A binder for this flavodoxin domain-containing protein has to cover exposed aromatic and aliphatic side chains that are interspersed with acidic and basic ones. The chemical problem is to bury the nonpolar surface without stranding a charge.

Target sequence: MIILVGYVSIEGQSKKIAETIAAQIEKGGDRAVLFNVVTGAEYGVDHPEAVILCAPIHAGRYPAPFVDFVERERDWLKSVPSAFVSVSLFIRSEFAEEREEAMHFPDALMAQTGWTPGMVHHAAGALRYTEYDFFKRWMAKRLAEREGAPTDVKQIHEFTDWPALEGFTKQFLAAAKA

Starting binder, 77 residues: SVKERIKELFKSFKFFFEAVLENNGLGINDDMLKAMKDFRDFLNNTDDEKEIKKRFAEFMEQMLDLLVKALKEKRKQ

Structure prediction before any mutation:
Amino acid sequence: MIILVGYVSIEGQSKKIAETIAAQIEKGGDRAVLFNVVTGAEYGVDHPEAVILCAPIHAGRYPAPFVDFVERERDWLKSVPSAFVSVSLFIRSEFAEEREEAMHFPDALMAQTGWTPGMVHHAAGALRYTEYDFFKRWMAKRLAEREGAPTDVKQIHEFTDWPALEGFTKQFLAAAKA
Amino acid sequence: SVKERIKELFKSFKFFFEAVLENNGLGINDDMLKAMKDFRDFLNNTDDEKEIKKRFAEFMEQMLDLLVKALKEKRKQ
């Protein structure tokens, strides 16, 4: 089976997610075609049999090039098994209203474009490296200035649940082959 | 604008801070949640760029103080 894995990435996490999906597809014996929606001219395959698209939320919106691609390719996207991976910081927020907002961003995309993917997965994005580096350096400095503060605070810069993404991809491929 | 930039930094800082909590065996507590909600409410009702910058810096320091307090309390348990 030939699967198009299309992505738009601003901070790199959506690309990493798409690459991980593509690698899993290849390891399973299928062919993945990795496609950058912004920089790609053509996917290089005339008849992808299924599609997975991956895009981040930034400032409450999916990137315009991604939305334009979905609108332009809507008829084809509806003609094959399709899935969407929505990447956001807020899917793991402690604020319930932010999680709820993140869960509904795909609904706005579907209403705007007319594309309804067969499956949607919500993936937590990583911080941009420059933001993470700034916050990490700031915190380390300010903790060192505080009496009695811990000296070994563990930090991470990404929260993608890779096992959940693997399960989603496996479920989608099984559905697409049925 | 400064306000829109601070809104994005606030969202990124919350994510960063929650990650630090989780990696240190902590969850967000009521004081942390209140501080986050108070800054969000301030930001929604204020357009003064100088005051927004000042209050964001104060918010970050407040959250760090709350983290230190939570870590000390965990060590007592």

The binder met the target through three helices. Every structure and outcome here was computed, with effects on binding inferred from models of the complex rather than measured. Each trial mutated the best binder so far, called the incumbent, and was compared with it.

## Trial 1

K14→R + E61→L was predicted to stabilize the complex and became the incumbent. On helix 1, R14 kept the lysine's packing against target F95 and its salt bridge to E98. On helix 3, position 61 traded salt bridges with target R142 and R146 for packing against W138 and R142. Covering the tryptophan may have outweighed the lost ion pairs, but neither mutation was tested alone.

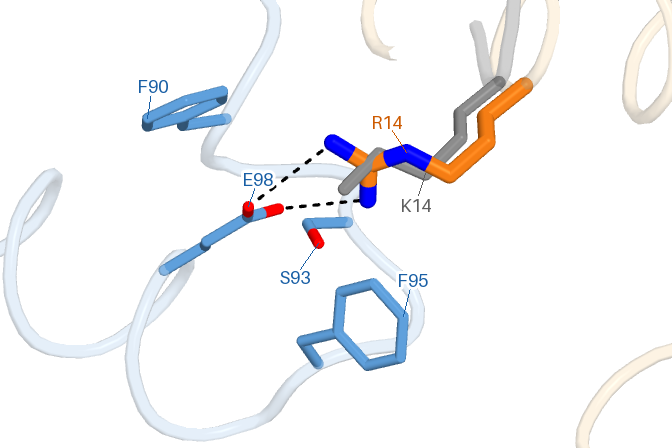
K14→R beside target F95 and E98, with the old side chain gray, the new one orange and target residues blue. In every panel, a dashed line is a polar contact in that particular model; some don't hold up in repeat predictions, and the text doesn't count them.

## Trial 2

R75→M left predicted stability essentially unchanged and was not kept. Near the end of helix 3, the arginine had donated a hydrogen bond to the backbone of target G148, whereas methionine only grazed P150. That peripheral bond appeared dispensable.

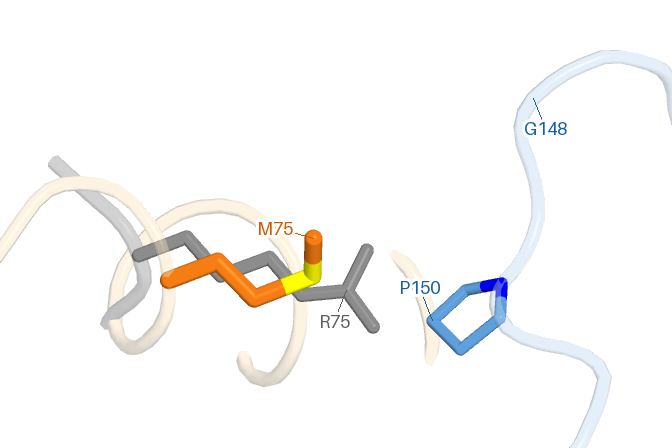
R75→M near target G148 and P150.

## Trial 3

N24→F + I28→W + M60→V was predicted to destabilize the complex severely. F24 packed against target P150 and V153, where asparagine had made little contact, and W28 in the loop still lay against target E94. On helix 3, V60 kept target W138 but no longer reached F135, and binder F13 lost W138. Thinner coverage of these two rings was a plausible cause.

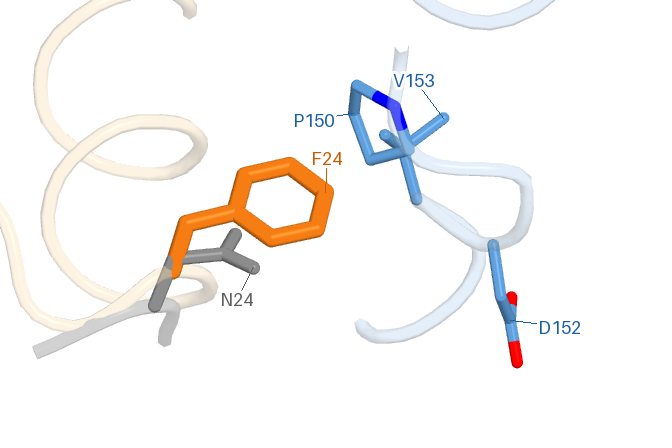
N24→F near target P150 and V153.

## Trial 4

With F15→S, the model predicted a less stable complex. From helix 1, the phenylalanine had contacted target L89, F90, R92, S93 and F159, while serine merely brushed L89, L127 and F159. A small polar group probably left this largely hydrophobic pocket unfilled.

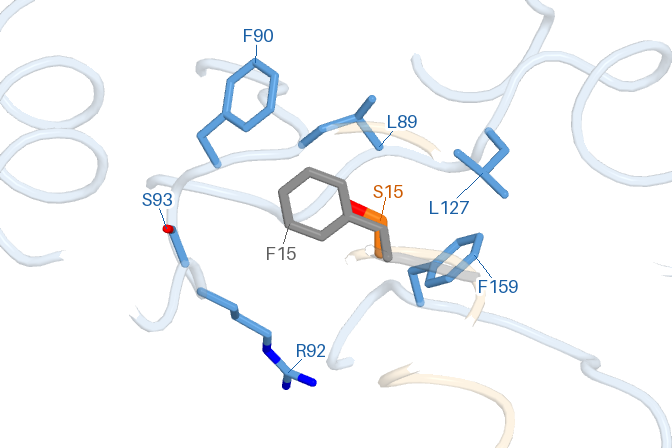
F15→S among target L89, F90, R92, S93 and F159.

## Trial 5

R14→I was predicted to destabilize the complex. Isoleucine still packed against target F95 but could not form the salt bridge to E98. The position therefore seemed to need what both lysine and arginine offered: an aliphatic stem for the ring and a positive tip for the carboxylate.

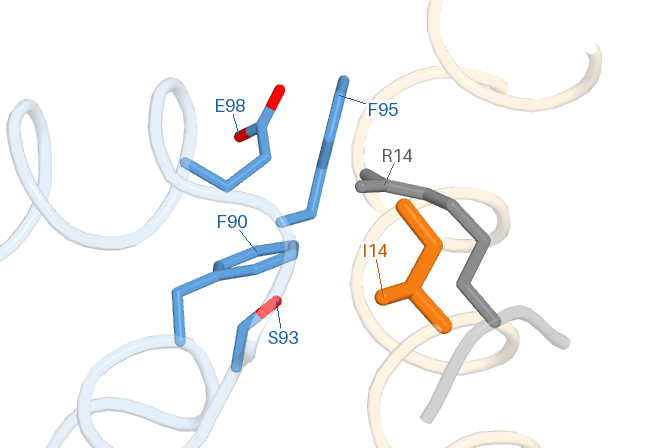
R14→I beside target F95 and E98.

## Trial 6

L71→R stabilized the predicted complex and was carried forward. Late in helix 3, leucine had rested on target P150, whereas arginine formed a salt bridge with E147. The ion pair apparently suited this edge of the site well enough to offset the lost packing, both here and at binder F15, V20 and N23.

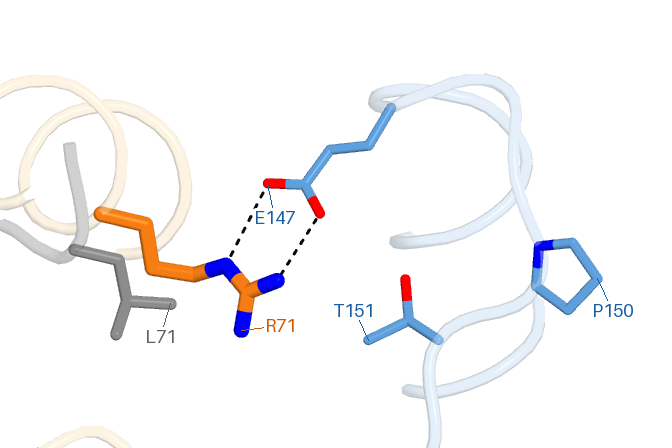
L71→R near target E147 and P150.

## Trial 7

A large predicted destabilization followed F17→V + A19→V + D65→L. On helix 1, V17 lost the phenylalanine's contact with target M139, and V19 kept target F159 but not Q155. On helix 3, L65 lay against target R146 without the aspartate's salt bridge. Either loss of packing or loss of charge could have contributed, as could valine's low helix propensity.

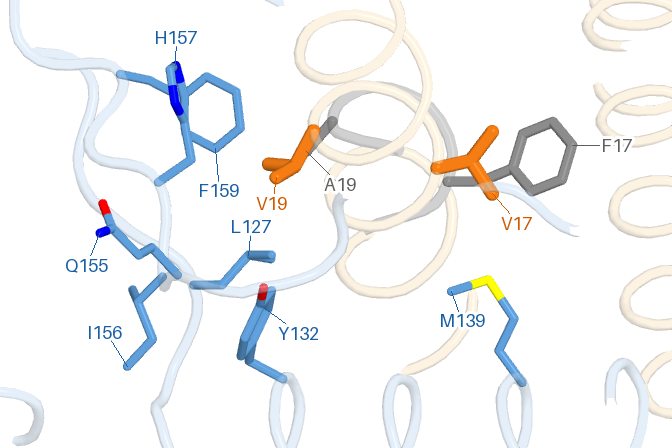
A19→V and F17→V with target M139, Q155 and F159.

## Trial 8

F16→Y + A19→I + L64→E was predicted to destabilize the complex strongly. Y16 kept most of the phenylalanine's partners but lost target Q155, and I19 exchanged that same residue for target Y132. On helix 3, E64 formed salt bridges with target R142 and R146 but gave up the leucine's packing on W138, M139 and L143. A carboxylate beside this hydrophobic patch may have been costly, although crowding at 16 or 19 was also possible.

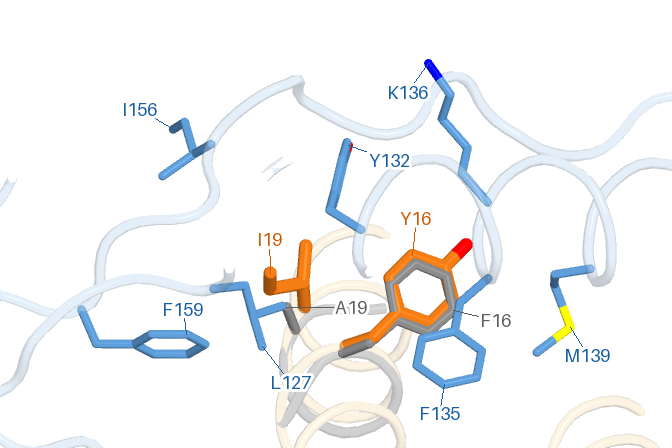
F16→Y and A19→I among target Y132, F135, M139 and F159.

## Trial 9

The modelled complex was destabilized by N23→Q + R40→E + D65→E. Q23 preserved the hydrogen bond to the backbone of target K154, and E65 preserved the salt bridge to target R146. On helix 2, however, position 40 lost its packing on target F95 and its salt bridge to E97, and now placed a negative charge near E98. This charge reversal was the likeliest cause.

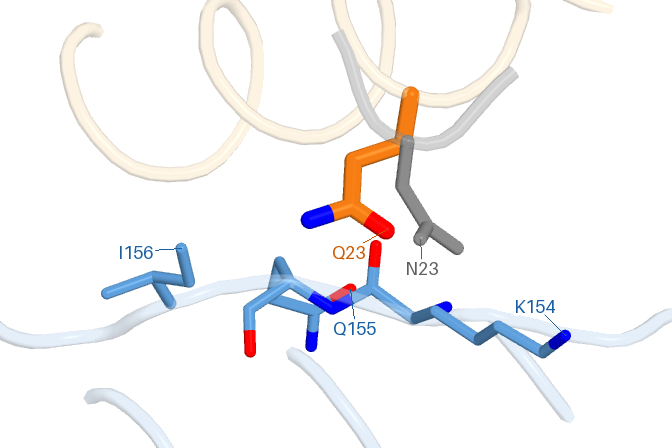
N23→Q beside target K154 and Q155.

## Trial 10

K11→V + E18→K + K50→E was predicted to stabilize the complex and became the incumbent. On helix 1, V11 added target L89 to the lysine's contact with F90. Position 18 had held a like charge near target E94; as lysine, it formed a salt bridge there and a hydrogen bond to the R92 backbone. Binder R14 also gained a salt bridge to target E94, while position 50 had no stable target contact in either form. Better charge matching and hydrophobic coverage may both have helped.

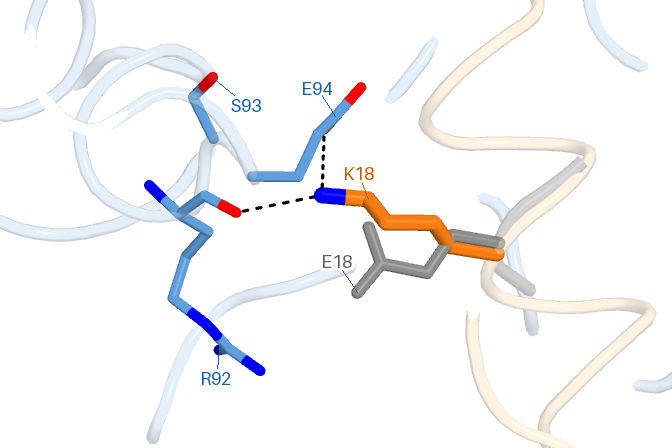
E18→K beside target R92, S93 and E94.

## Trial 11

R5→E + E8→D + L64→A brought a further predicted stabilization and was retained. Position 5 lost both a salt bridge to target E131 and a repulsive approach to R128, and now only skimmed A59. D8 packed against target H58 but remained near the like charge of E131. A64 gave up target L143 and R146, kept M139 and R142, and touched W138.

Elsewhere, binder E4 reached target A59, and binder K7 gained packing on target F90 and a salt bridge to E101. The start of helix 1 may have seated better, but no single mutation could be credited.

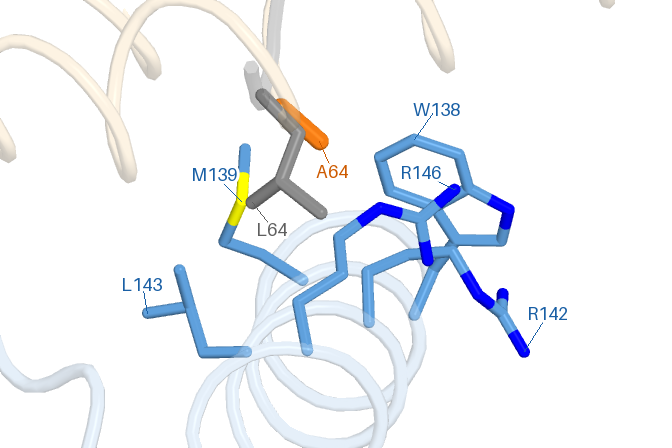
L64→A facing target W138, M139, R142, L143 and R146.

## Trial 12

E5→L + V11→A + V68→A sharply destabilized the predicted complex. L5 lost the glutamate's marginal contact with target A59. A11 kept target F90 but lost L89, and A68 on helix 3 kept target R146 but lost E147. Binder E4 and D8 also came away from the target. The two alanines were probably too short to maintain the valines' packing.

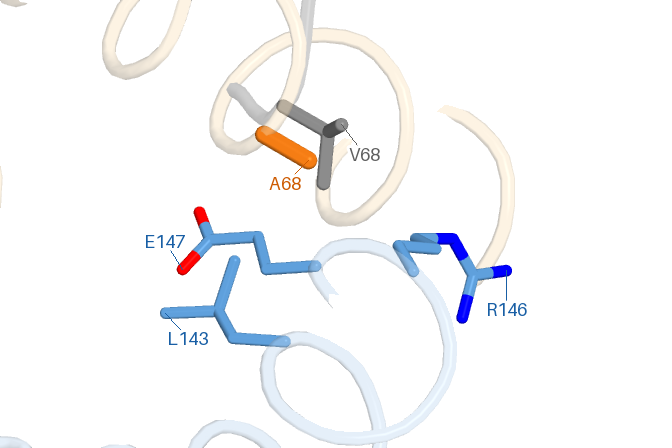
V68→A near target R146 and E147.

## Trial 13

For S12→W, the prediction was a major destabilization. The serine on helix 1 had hydrogen-bonded to target E131 and packed on F135. Tryptophan lay against target R128, E131 and F135 but lost that bond, and binder E4 and K7 lost their contacts. The bulky ring probably pushed the start of the helix off the surface.

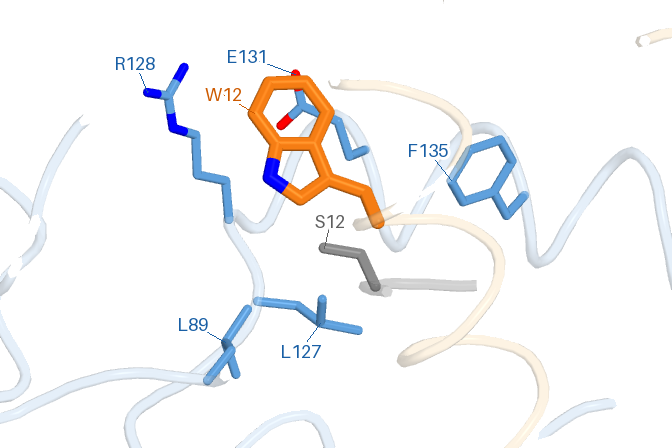
S12→W among target R128, E131 and F135.

## Trial 14

F13→L + K18→R + L33→A was predicted to destabilize the complex. F13 had spanned target F135, W138 and M139, but leucine reached only F135. R18 maintained the salt bridge to target E94, and A33 on helix 2 lost only a faint contact with target F95. Removal of the ring at 13 was thus the most plausible explanation.

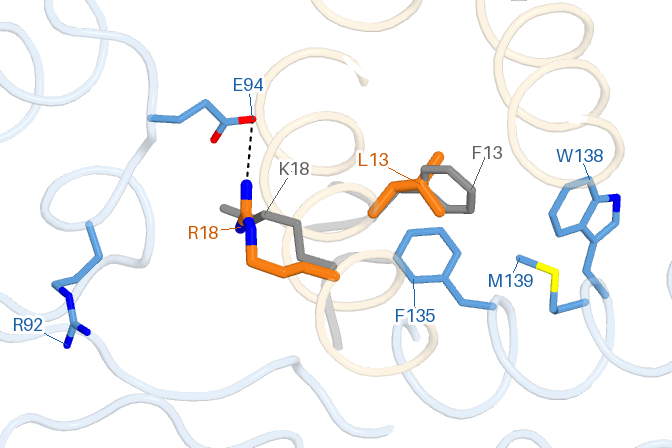
F13→L and K18→R with target E94, F135, W138 and M139.

## Trial 15

Predicted stability fell steeply with F10→L + V20→P + L67→F. L10 lost weak contacts with target F95 and E98, while F67 kept the leucine's partners, target M139 and L143. V20 had packed on target V153 and Q155, but proline only glanced off M139 and V153. Lacking a backbone NH, proline may have distorted helix 1, consistent with contacts lost at binder F13 and F16.

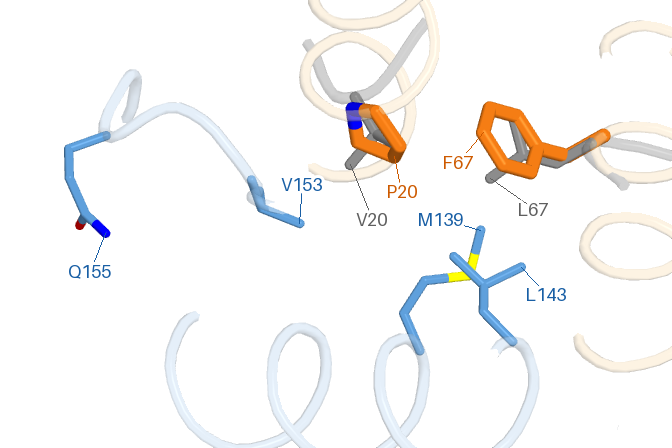
L67→F and V20→P with target M139, L143, V153 and Q155.

## Trial 16

A19→S neither clearly stabilized nor destabilized the modelled complex, so the incumbent stood. Serine kept the alanine's packing on target Q155 and added a hydrogen bond to the I156 backbone. That bond may only have repaid the cost of removing water from the hydroxyl.

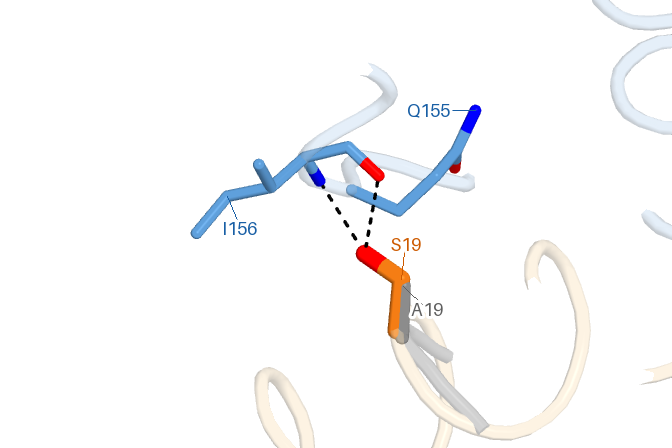
A19→S beside target Q155 and I156.

## Trial 17

E4→I + S12→R was predicted to destabilize the complex. I4 lost the glutamate's contact with target A59. R12 replaced the serine's hydrogen bond to target E131 with a salt bridge, but lost F135 and approached the positive R128. Binder K7 and D8 lost contacts too. As with tryptophan, a large residue at 12 appeared to dislodge the start of helix 1, although the mutation at 4 may have contributed.

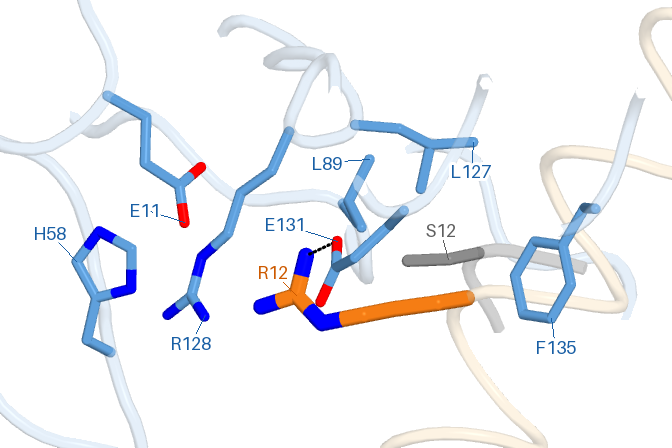
S12→R among target L127, R128, E131 and F135.

## The final design

The best design was the incumbent from trial 11, carrying R5→E + E8→D + K11→V + K14→R + E18→K + K50→E + E61→L + L64→A + L71→R. Its complex was predicted to be far more stable than the starting one, and its interface was modelled with confidence.

Final sequence: SVKEEIKDLFVSFRFFFKAVLENNGLGINDDMLKAMKDFRDFLNNTDDEEEIKKRFAEFMLQMADLLVKARKEKRKQ

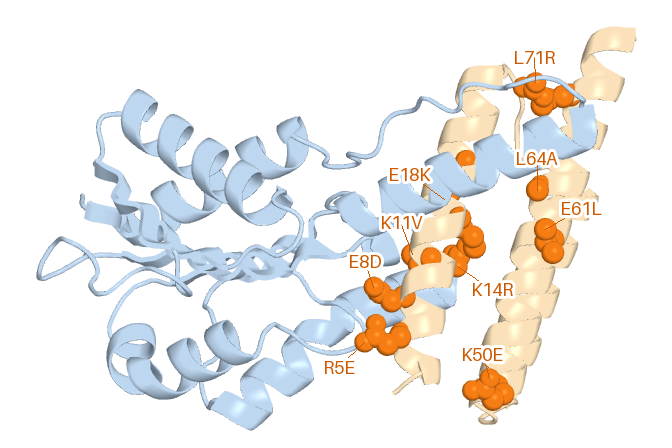
The final complex, with the target pale blue, the binder pale orange and side chains that differ from the start shown as orange spheres.

## What the target wants

The predictions favored a nonpolar core built on helix 1. Binder V11 and F15 covered the target patch around L89 and F90, while binder F13, F16 and F17 covered the one formed by target F135, W138 and M139. Helix 3 closed over the latter through M60, L61, A64 and L67. The evidence for a large hydrophobic residue was most direct at 15, since the other tested core positions changed only in combination.

Around this core, the models favored complementary charges. Binder R14, K18 and R40 faced the target's acidic E94, E97 and E98, and binder K7 met E101. On helix 3, R71 paired with target E147 and D65 with target R146. Single mutations supported the positive charges at 14 and 71.

The predictions also favored small residues at binder positions 12 and 19: serine at 12, and alanine or serine at 19. They argued against bulk at 12, shrinking the core aromatics, acids facing the acidic patch and proline within helix 1. An added salt bridge was no guarantee of predicted stabilization when it came at the expense of core packing.